Mutations in a minibinder against aminopyrimidine aminohydrolase

The target was aminopyrimidine aminohydrolase from Eubacteriales.

Target sequence: MKFTDYLFDEVKDIWESYLNHPFVKEIGEGTLPKEKFKSYLIQDYLYLKEFSKVFAMGIVKSATIKEMKFFNRAAKGSMEDEAAIHIDYMKKLDIPPVEAEKCELEMISSSYTSYMQAVALTGGVKEIVMATLSCNWSYNYIGHYLYETYKDTLDTNYYKDWIKMYADNEFDELLKEWLDYTNNLCSNLSEEEMKKLTEIFIKSSLYELDFWNMAYEKVKEASI

Starting binder sequence: MSPFDQFDRFIDRLMESAPVFRPVLARFRERLRARRRRNGATAADFATAFDDLEEFERLARAAQ

Folding the sequences together gives this model.
């Protein structure tokens, strides 16, 4: 069994929670209030800036030029391709990117990005991949689900370009490159290494769920 | 001791024991200070912040 198949099995229930999340469902239905999407776009824009820095740390931690090129493409993709669709929606919703950059990260966004960067500072390329892989993979997972489930009404859906971007063949090819790299990188793990790497992947997946909760409810206060 | 004083002490200990985290911890502290100045950090914010610091401590130990 490929390590990425094992990883998916470990997070399957968490990622099913993404599909059933009201934010995600309402994107698919085209009914998500634009104000919630505006809040999401601002936080995701700020998240992507911090996310891209993790890939820069990947370049620093790489042992070969081939690995450096992988992380360089990942950083470029996050800053240019993924940001482009979010910038287009920000234009439609009258959120200038310079004003979004002045906004503060919400607590959950700060926790998530700080976690990824802490992992990158103490770990190597394996740990960096585990901290970041769930973000792109889960968006592709969500994108394909929404595209198939809501395709009959997609043409009139305000959020159609968001859905199509994450379900696109180019995004599929990017994800395949990531999965192949992960499986090669992690082909000979000890049981202890497997546990540690899997914990990072699970933790990142839980932060992603918290991000969806934040986007929909502006982060509900937890009981103490 | 206030939750903010407890947070600052925890961060100071982590910066000392795990200097590699100083850039991330400095930014994390400033974000919480900024939140406190604007409208007060909530009890939930501090609970989240302490959970984050415990995770950083776990990462530091695992790296050694």
């Amino acid at each position: 069994m490929k390590f990425t198949d094992y990883l998916f099995d470990e997070v399957k229930d968490i990622w099913e929670s993404y599909l059933n999340h009201p934010f995600v469902k309402e994107i698919g239905e085209g009914t998500l209030p634009k104000e919630k999407f505006k809040s999401y776009l601002i936080q995701d824009y700020l998240y992507l800036k911090e996310f891209s820095k993790v890939f820069a740390m990947g370049i620093v931690k790489s042992a070969t030029i081939k690995e450096m090129k992988f992380f360089n493409r990942a950083a470029k993709g996050s800053m240019e391709d993924e940001a482009a669709i979010h910038i287009d929606y920000m234009k439609k919703l009258d959120i200038p990117p310079v004003e979004a950059e002045k906004c503060e990260l919400e607590m959950i966004s700060s926790s998530y990005t700080s976690y990824m960067q802490a992992v990158a500072l103490t770990g190597g390329v394996k740990e960096i991949v585990m901290a970041t892989l769930s973000c792109n993979w889960s968006y592709n997972y969500i994108g394909h689900y929404l595209y198939e489930t809501y395709k009959d009404t997609l043409d009139t859906n305000y959020y159609k370009d968001w859905i199509k971007m994450y379900a696109d063949n180019e995004f599929d090819e990017l994800l395949k490159e990531w999965l192949d790299y992960t499986n090669n990188l992690c082909s000979n793990l000890s049981e202890e290494e497997m546990k540690k790497l899997t914990e990072i992947f699970i933790k990142s997946s839980l932060y992603e769920l918290d991000f969806w909760n934040m986007a929909y409810e502006k982060v509900k206060e937890a009981s103490i | 001791m206030s939750p903010f004083d407890q947070f600052d002490r925890f961060i100071d200990r982590l910066m000392e024991s795990a200097p590699v985290f100083r850039p991330v911890l400095a930014r994390f502290r400033e974000r919480l200070r900024a939140r406190r100045r604007r409208n007060g950090a909530t009890a939930a914010d501090f609970a989240t912040a302490f959970d984050d610091l415990e995770e950083f401590e776990r990462l530091a130990r695992a790296a050694q």

All structures and binding effects described here were computed rather than observed.

Mutant 1. Modelling suggested that arginine 27 to histidine, together with phenylalanine 56 to valine, hindered recognition of the target. In the parent (the best design so far), Arg27 hydrogen-bonded to target Gln117, and Phe56 lay against target Ser114 and Ala118. The mutant could not be placed reliably on the target, and neither mutation could be blamed alone.

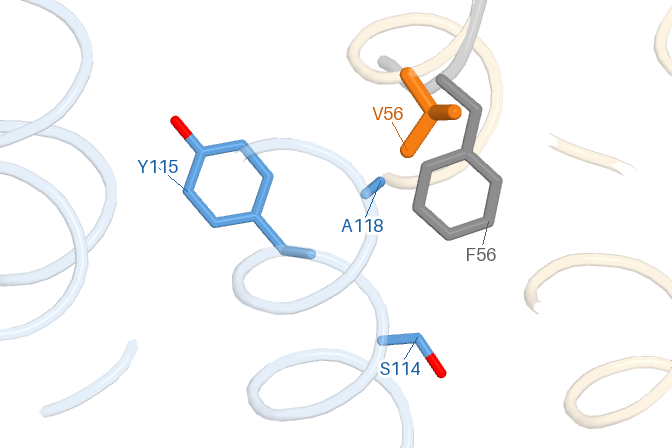
Phenylalanine 56 to valine, with the old side chain in gray, the new one in orange, and target Ser114, Tyr115 and Ala118 in blue. Here and below, any dashes link polar atoms that lie close in one sampled model; the description keeps to bonds found in a majority of the models.

Mutant 2. When alanine 43 was changed to methionine, predicted affinity fell. Ala43, at the start of the binder's third helix, had touched target Ile224. A longer side chain may have been hard to accommodate, but the mutant gave no dependable complex in which to check this.

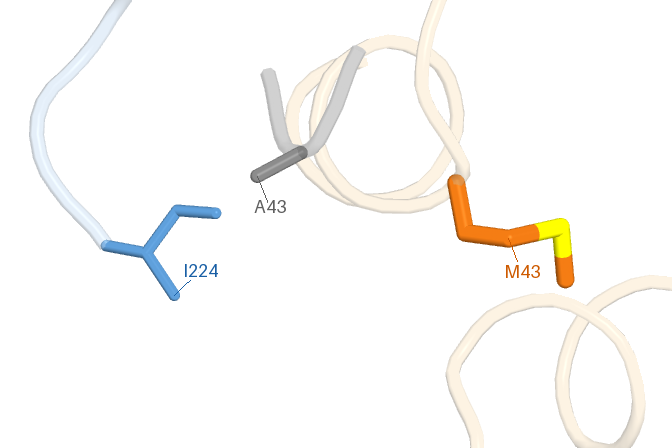
Alanine 43 to methionine, overlaid on the parent's pose, with target Ile224.

Mutant 3. The leucine 59 to isoleucine mutant lost predicted affinity. Leu59, in the third helix, had rested on a hydrophobic patch formed by target Tyr115, Ala118 and Val119. The mutant's binding mode was uncertain, but since isoleucine has the same size and branches nearer the backbone, shape or helix preference probably mattered.

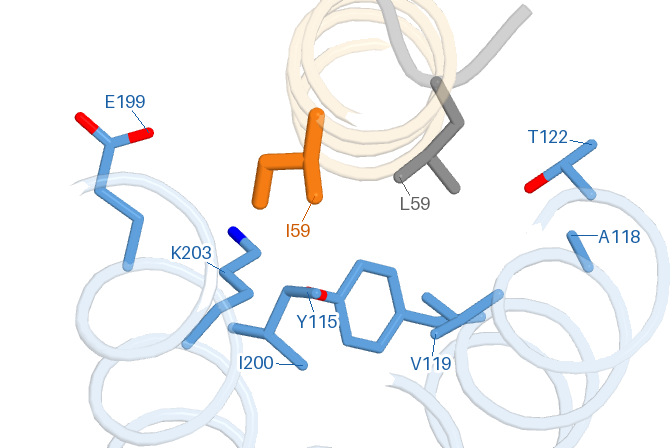
Leucine 59 to isoleucine, with target residues including Tyr115, Ala118 and Val119.

Mutant 4. As for alanine 62 to lysine, the mutant was expected to bind much like the parent. Ala62 only grazed target Lys196, whereas the lysine formed a salt bridge with target Glu199. Exposed ion pairs often scarcely repay the cost of shedding water, which may explain the result. The mutation was not kept.

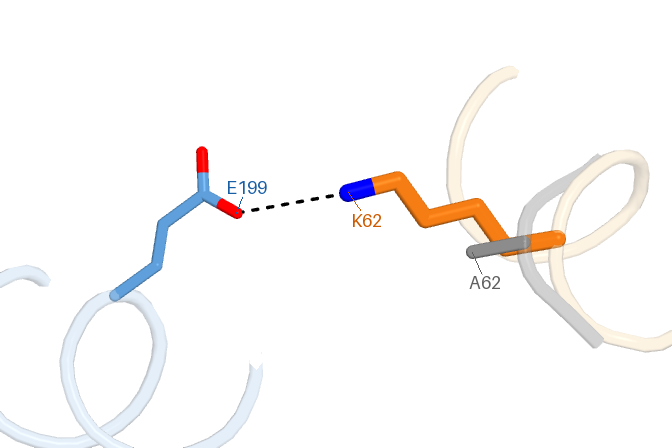
Alanine 62 to lysine, with target Glu199.

Mutant 5. In computed binding, the leucine 59 to glycine mutant underperformed the parent. Glycine left no side chain to cover target Tyr115, Ala118 and Val119, and no convincing bound arrangement emerged. Like isoleucine, it may also have supported the helix less well than leucine.

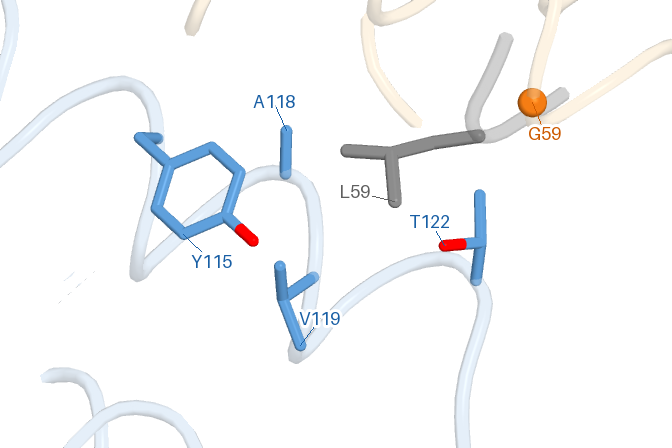
Leucine 59 to glycine, overlaid on the parent's pose, with target Tyr115, Ala118, Val119 and Thr122.

Mutant 6. The model indicated that arginine 35 to glutamine impaired recognition. Arg35, in the binder's second helix, had formed a salt bridge with target Glu106 and leaned on target Met107. A shorter, neutral side chain cannot supply that charge pairing, a plausible cause, although the mutant's placement was unresolved.

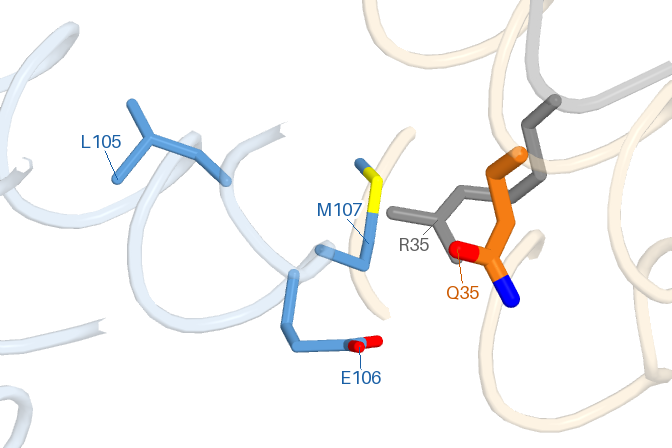
Arginine 35 to glutamine, with target Leu105, Glu106 and Met107.

Mutant 7. When aspartate 52 was changed to alanine, predicted affinity rose sharply. Asp52, in the third helix, had hydrogen-bonded to target Ser111 and Tyr207. Alanine gave up those bonds but still touched Ser111, while binder Phe28 gained contact with target Ser110 and Ser111, and binder Thr48 with target Ile108. The hydrogen bonds had probably not repaid the burial of a charge, and a methyl group seemed to allow a closer fit. This mutant became the parent.

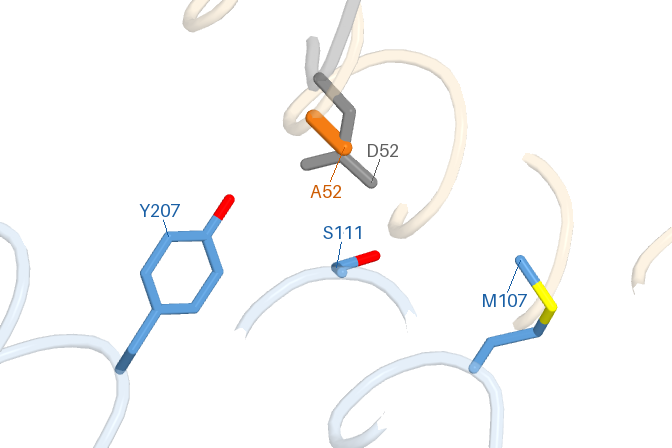
Aspartate 52 to alanine, with target Met107, Ser111 and Tyr207.

Mutant 8. The valine 24 to leucine mutant gained modelled affinity. From the second helix, leucine kept valine's contacts with target Ser114 and Leu121 and also reached Ala118, apparently filling more of this largely nonpolar surface. Binder Phe21 gained contact with target Leu121, and binder Phe56 with target Tyr115, although binder Leu32 left target Met107. The mutation was carried forward.

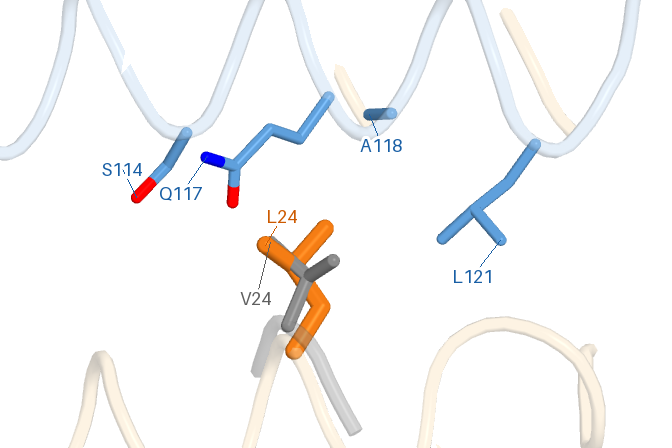
Valine 24 to leucine, with target Ser114, Gln117, Ala118 and Leu121.

Mutant 9. With phenylalanine 28 to serine, the binder was predicted to hold the target far more loosely. The ring had spanned target Met107, Ser110, Ser111 and Ser114, whereas serine made no lasting contact. New interactions, including a salt bridge from binder Arg27 to target Glu50, did not compensate. The target's small serines probably left room that needed a bulky partner, and Phe28 stayed.

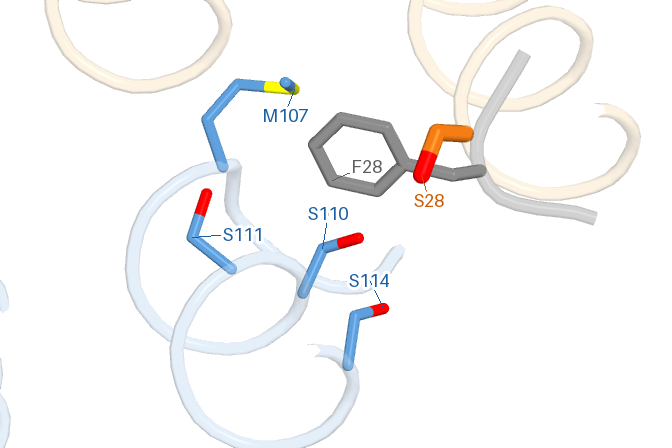
Phenylalanine 28 to serine, with target Met107, Ser110, Ser111 and Ser114.

Mutant 10. The computed binding of the threonine 48 to alanine mutant paralleled that of the parent. Alanine preserved the contacts with target Met107 and Ile108, and a backbone hydrogen bond to target Ser111 appeared. Threonine's hydroxyl thus seemed dispensable at this third-helix position, but the parent was retained.

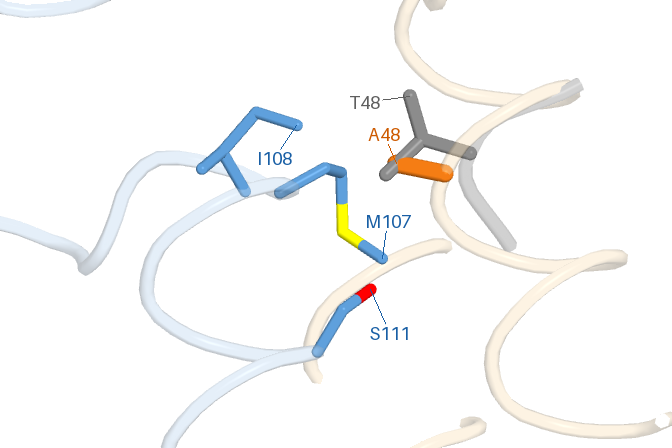
Threonine 48 to alanine, with target Met107, Ile108 and Ser111.

Mutant 11. Modelling suggested that asparagine 39 to glycine, with phenylalanine 56 to methionine, enhanced recognition. Binder position 39, in a loop, had no persistent target contact before or after. Met56 touched only target Ala118, where the ring had also met Ser114 and Tyr115. Among other shifts, binder Leu32 regained target Met107 as binder Phe28 lost it. These contacts did not explain the gain; glycine may have eased the turn, or flexible methionine the fit. Both mutations passed into the parent.

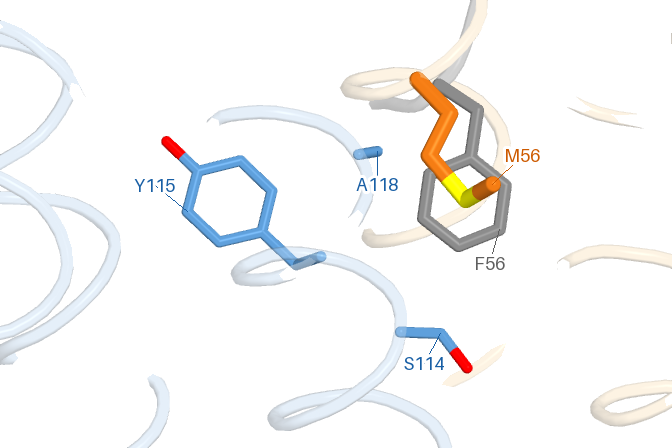
Phenylalanine 56 to methionine, with target Ser114, Tyr115 and Ala118.

Mutant 12. When arginine 27 to glutamate, glutamate 30 to arginine and alanine 34 to tryptophan were put into the second helix, predicted affinity rose. Arg27 had by now only brushed target Gln117, and Glu27 found no regular partner. Arg30 formed a salt bridge with target Glu104, which Glu30 had not engaged, and Trp34 lay against the same residue, which Ala34 had scarcely reached. Charge pairing and broader contact at this target loop may have helped, though no mutation was tested alone. All three were kept.

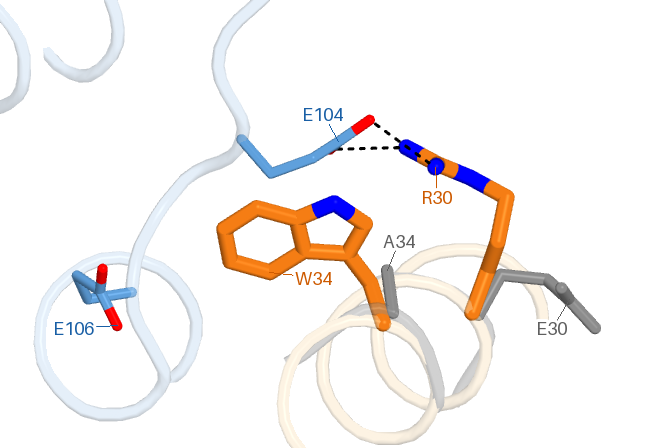
Alanine 34 to tryptophan and glutamate 30 to arginine, with target Glu104 and Glu106.

Mutant 13. The mutant combining tryptophan 34 to isoleucine, phenylalanine 46 to methionine and threonine 48 to histidine lost predicted affinity. Ile34 still touched target Glu104. His48 stayed against target Ile108 but lacked threonine's contact with target Tyr207 and its hydrogen bond to target Asp210. Target Met107 lost its packing with binder positions 4, 35 and 46, while regaining Phe28. Uncovering that methionine may have been costly, but the three effects could not be separated.

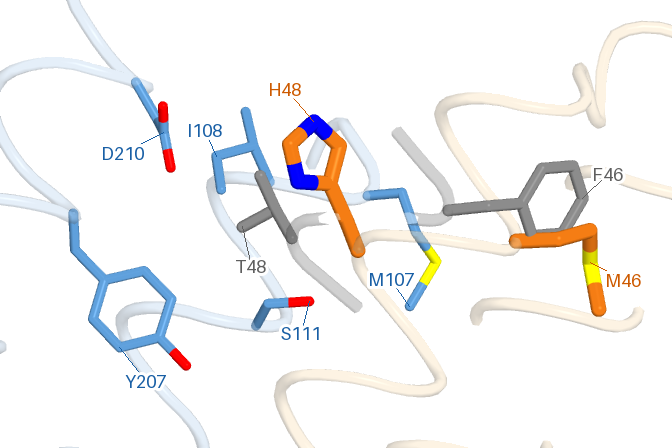
Threonine 48 to histidine and phenylalanine 46 to methionine, with target Met107, Ile108, Ser111, Tyr207 and Asp210.

Mutant 14. In the case of threonine 48 to serine, binding was expected to be about as tight as the parent's. Serine still touched target Ile108 and traded the interactions with target Tyr207 and Asp210 for hydrogen bonds to target Ser111. As with alanine, a small residue appeared sufficient, and Thr48 remained.

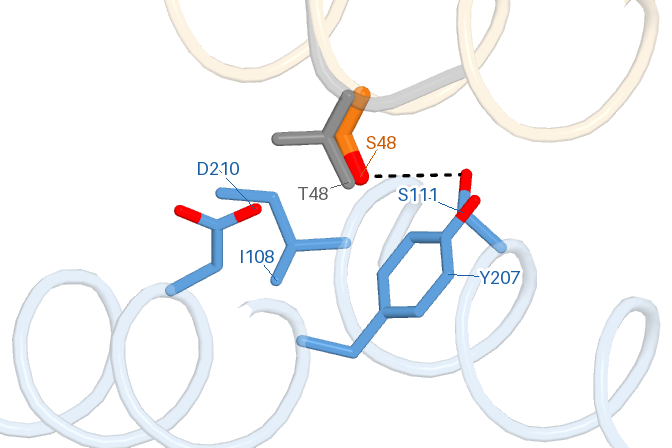
Threonine 48 to serine, with target Ile108, Ser111, Tyr207 and Asp210.

Mutant 15. The modelled binding of the phenylalanine 46 to histidine mutant fell short of the parent's. Phe46, in the third helix, had rested against target Met107, and the more polar histidine did not sustain that contact. Methionine had lost it too, suggesting that the site suited a nonpolar ring.

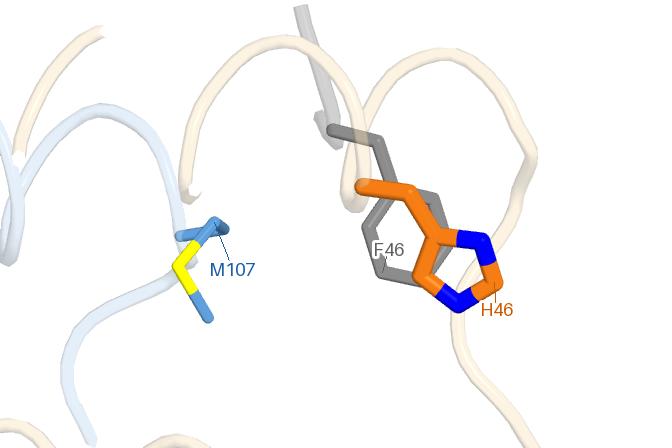
Phenylalanine 46 to histidine, with target Met107.

The best design overall was mutant 12, predicted to bind far better than the starting binder, in a confidently modelled complex. It differed from the start by Leu24, Glu27, Arg30, Trp34, Gly39, Ala52 and Met56.

Final binder sequence: MSPFDQFDRFIDRLMESAPVFRPLLAEFRRRLRWRRRRGGATAADFATAFDALEEMERLARAAQ

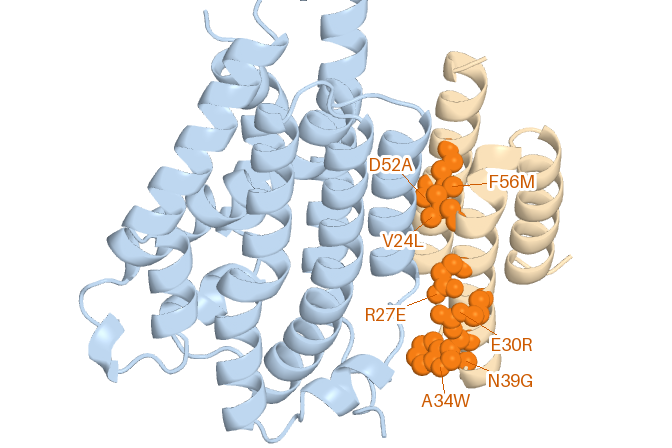
The final complex, with the target in pale blue, the binder in pale orange and the side chains that differ from the start as orange spheres.

The predictions favored a binder that covered the target helix from Met107 to Thr122 with well-fitted nonpolar side chains. The target's serine cluster was best met by a large ring at binder position 28 and a small, uncharged residue at 52. The surface around target Ala118 suited leucines at binder positions 24 and 59, and target Met107 suited phenylalanine at 46. Beside the target's acidic loop, the predictions favored binder Arg35 opposite Glu106. Binder Arg30 and Trp34, opposite target Glu104, were supported only as part of a combination, as was Met56.

Binder position 48 tolerated threonine, alanine or serine, and an added salt bridge from position 62 brought no clear benefit. The predictions argued against aspartate at 52, serine at 28, isoleucine or glycine at 59, histidine at 46, methionine at 43 and glutamine at 35. At the center of this interface, close packing appeared to count for more than additional polar bonds.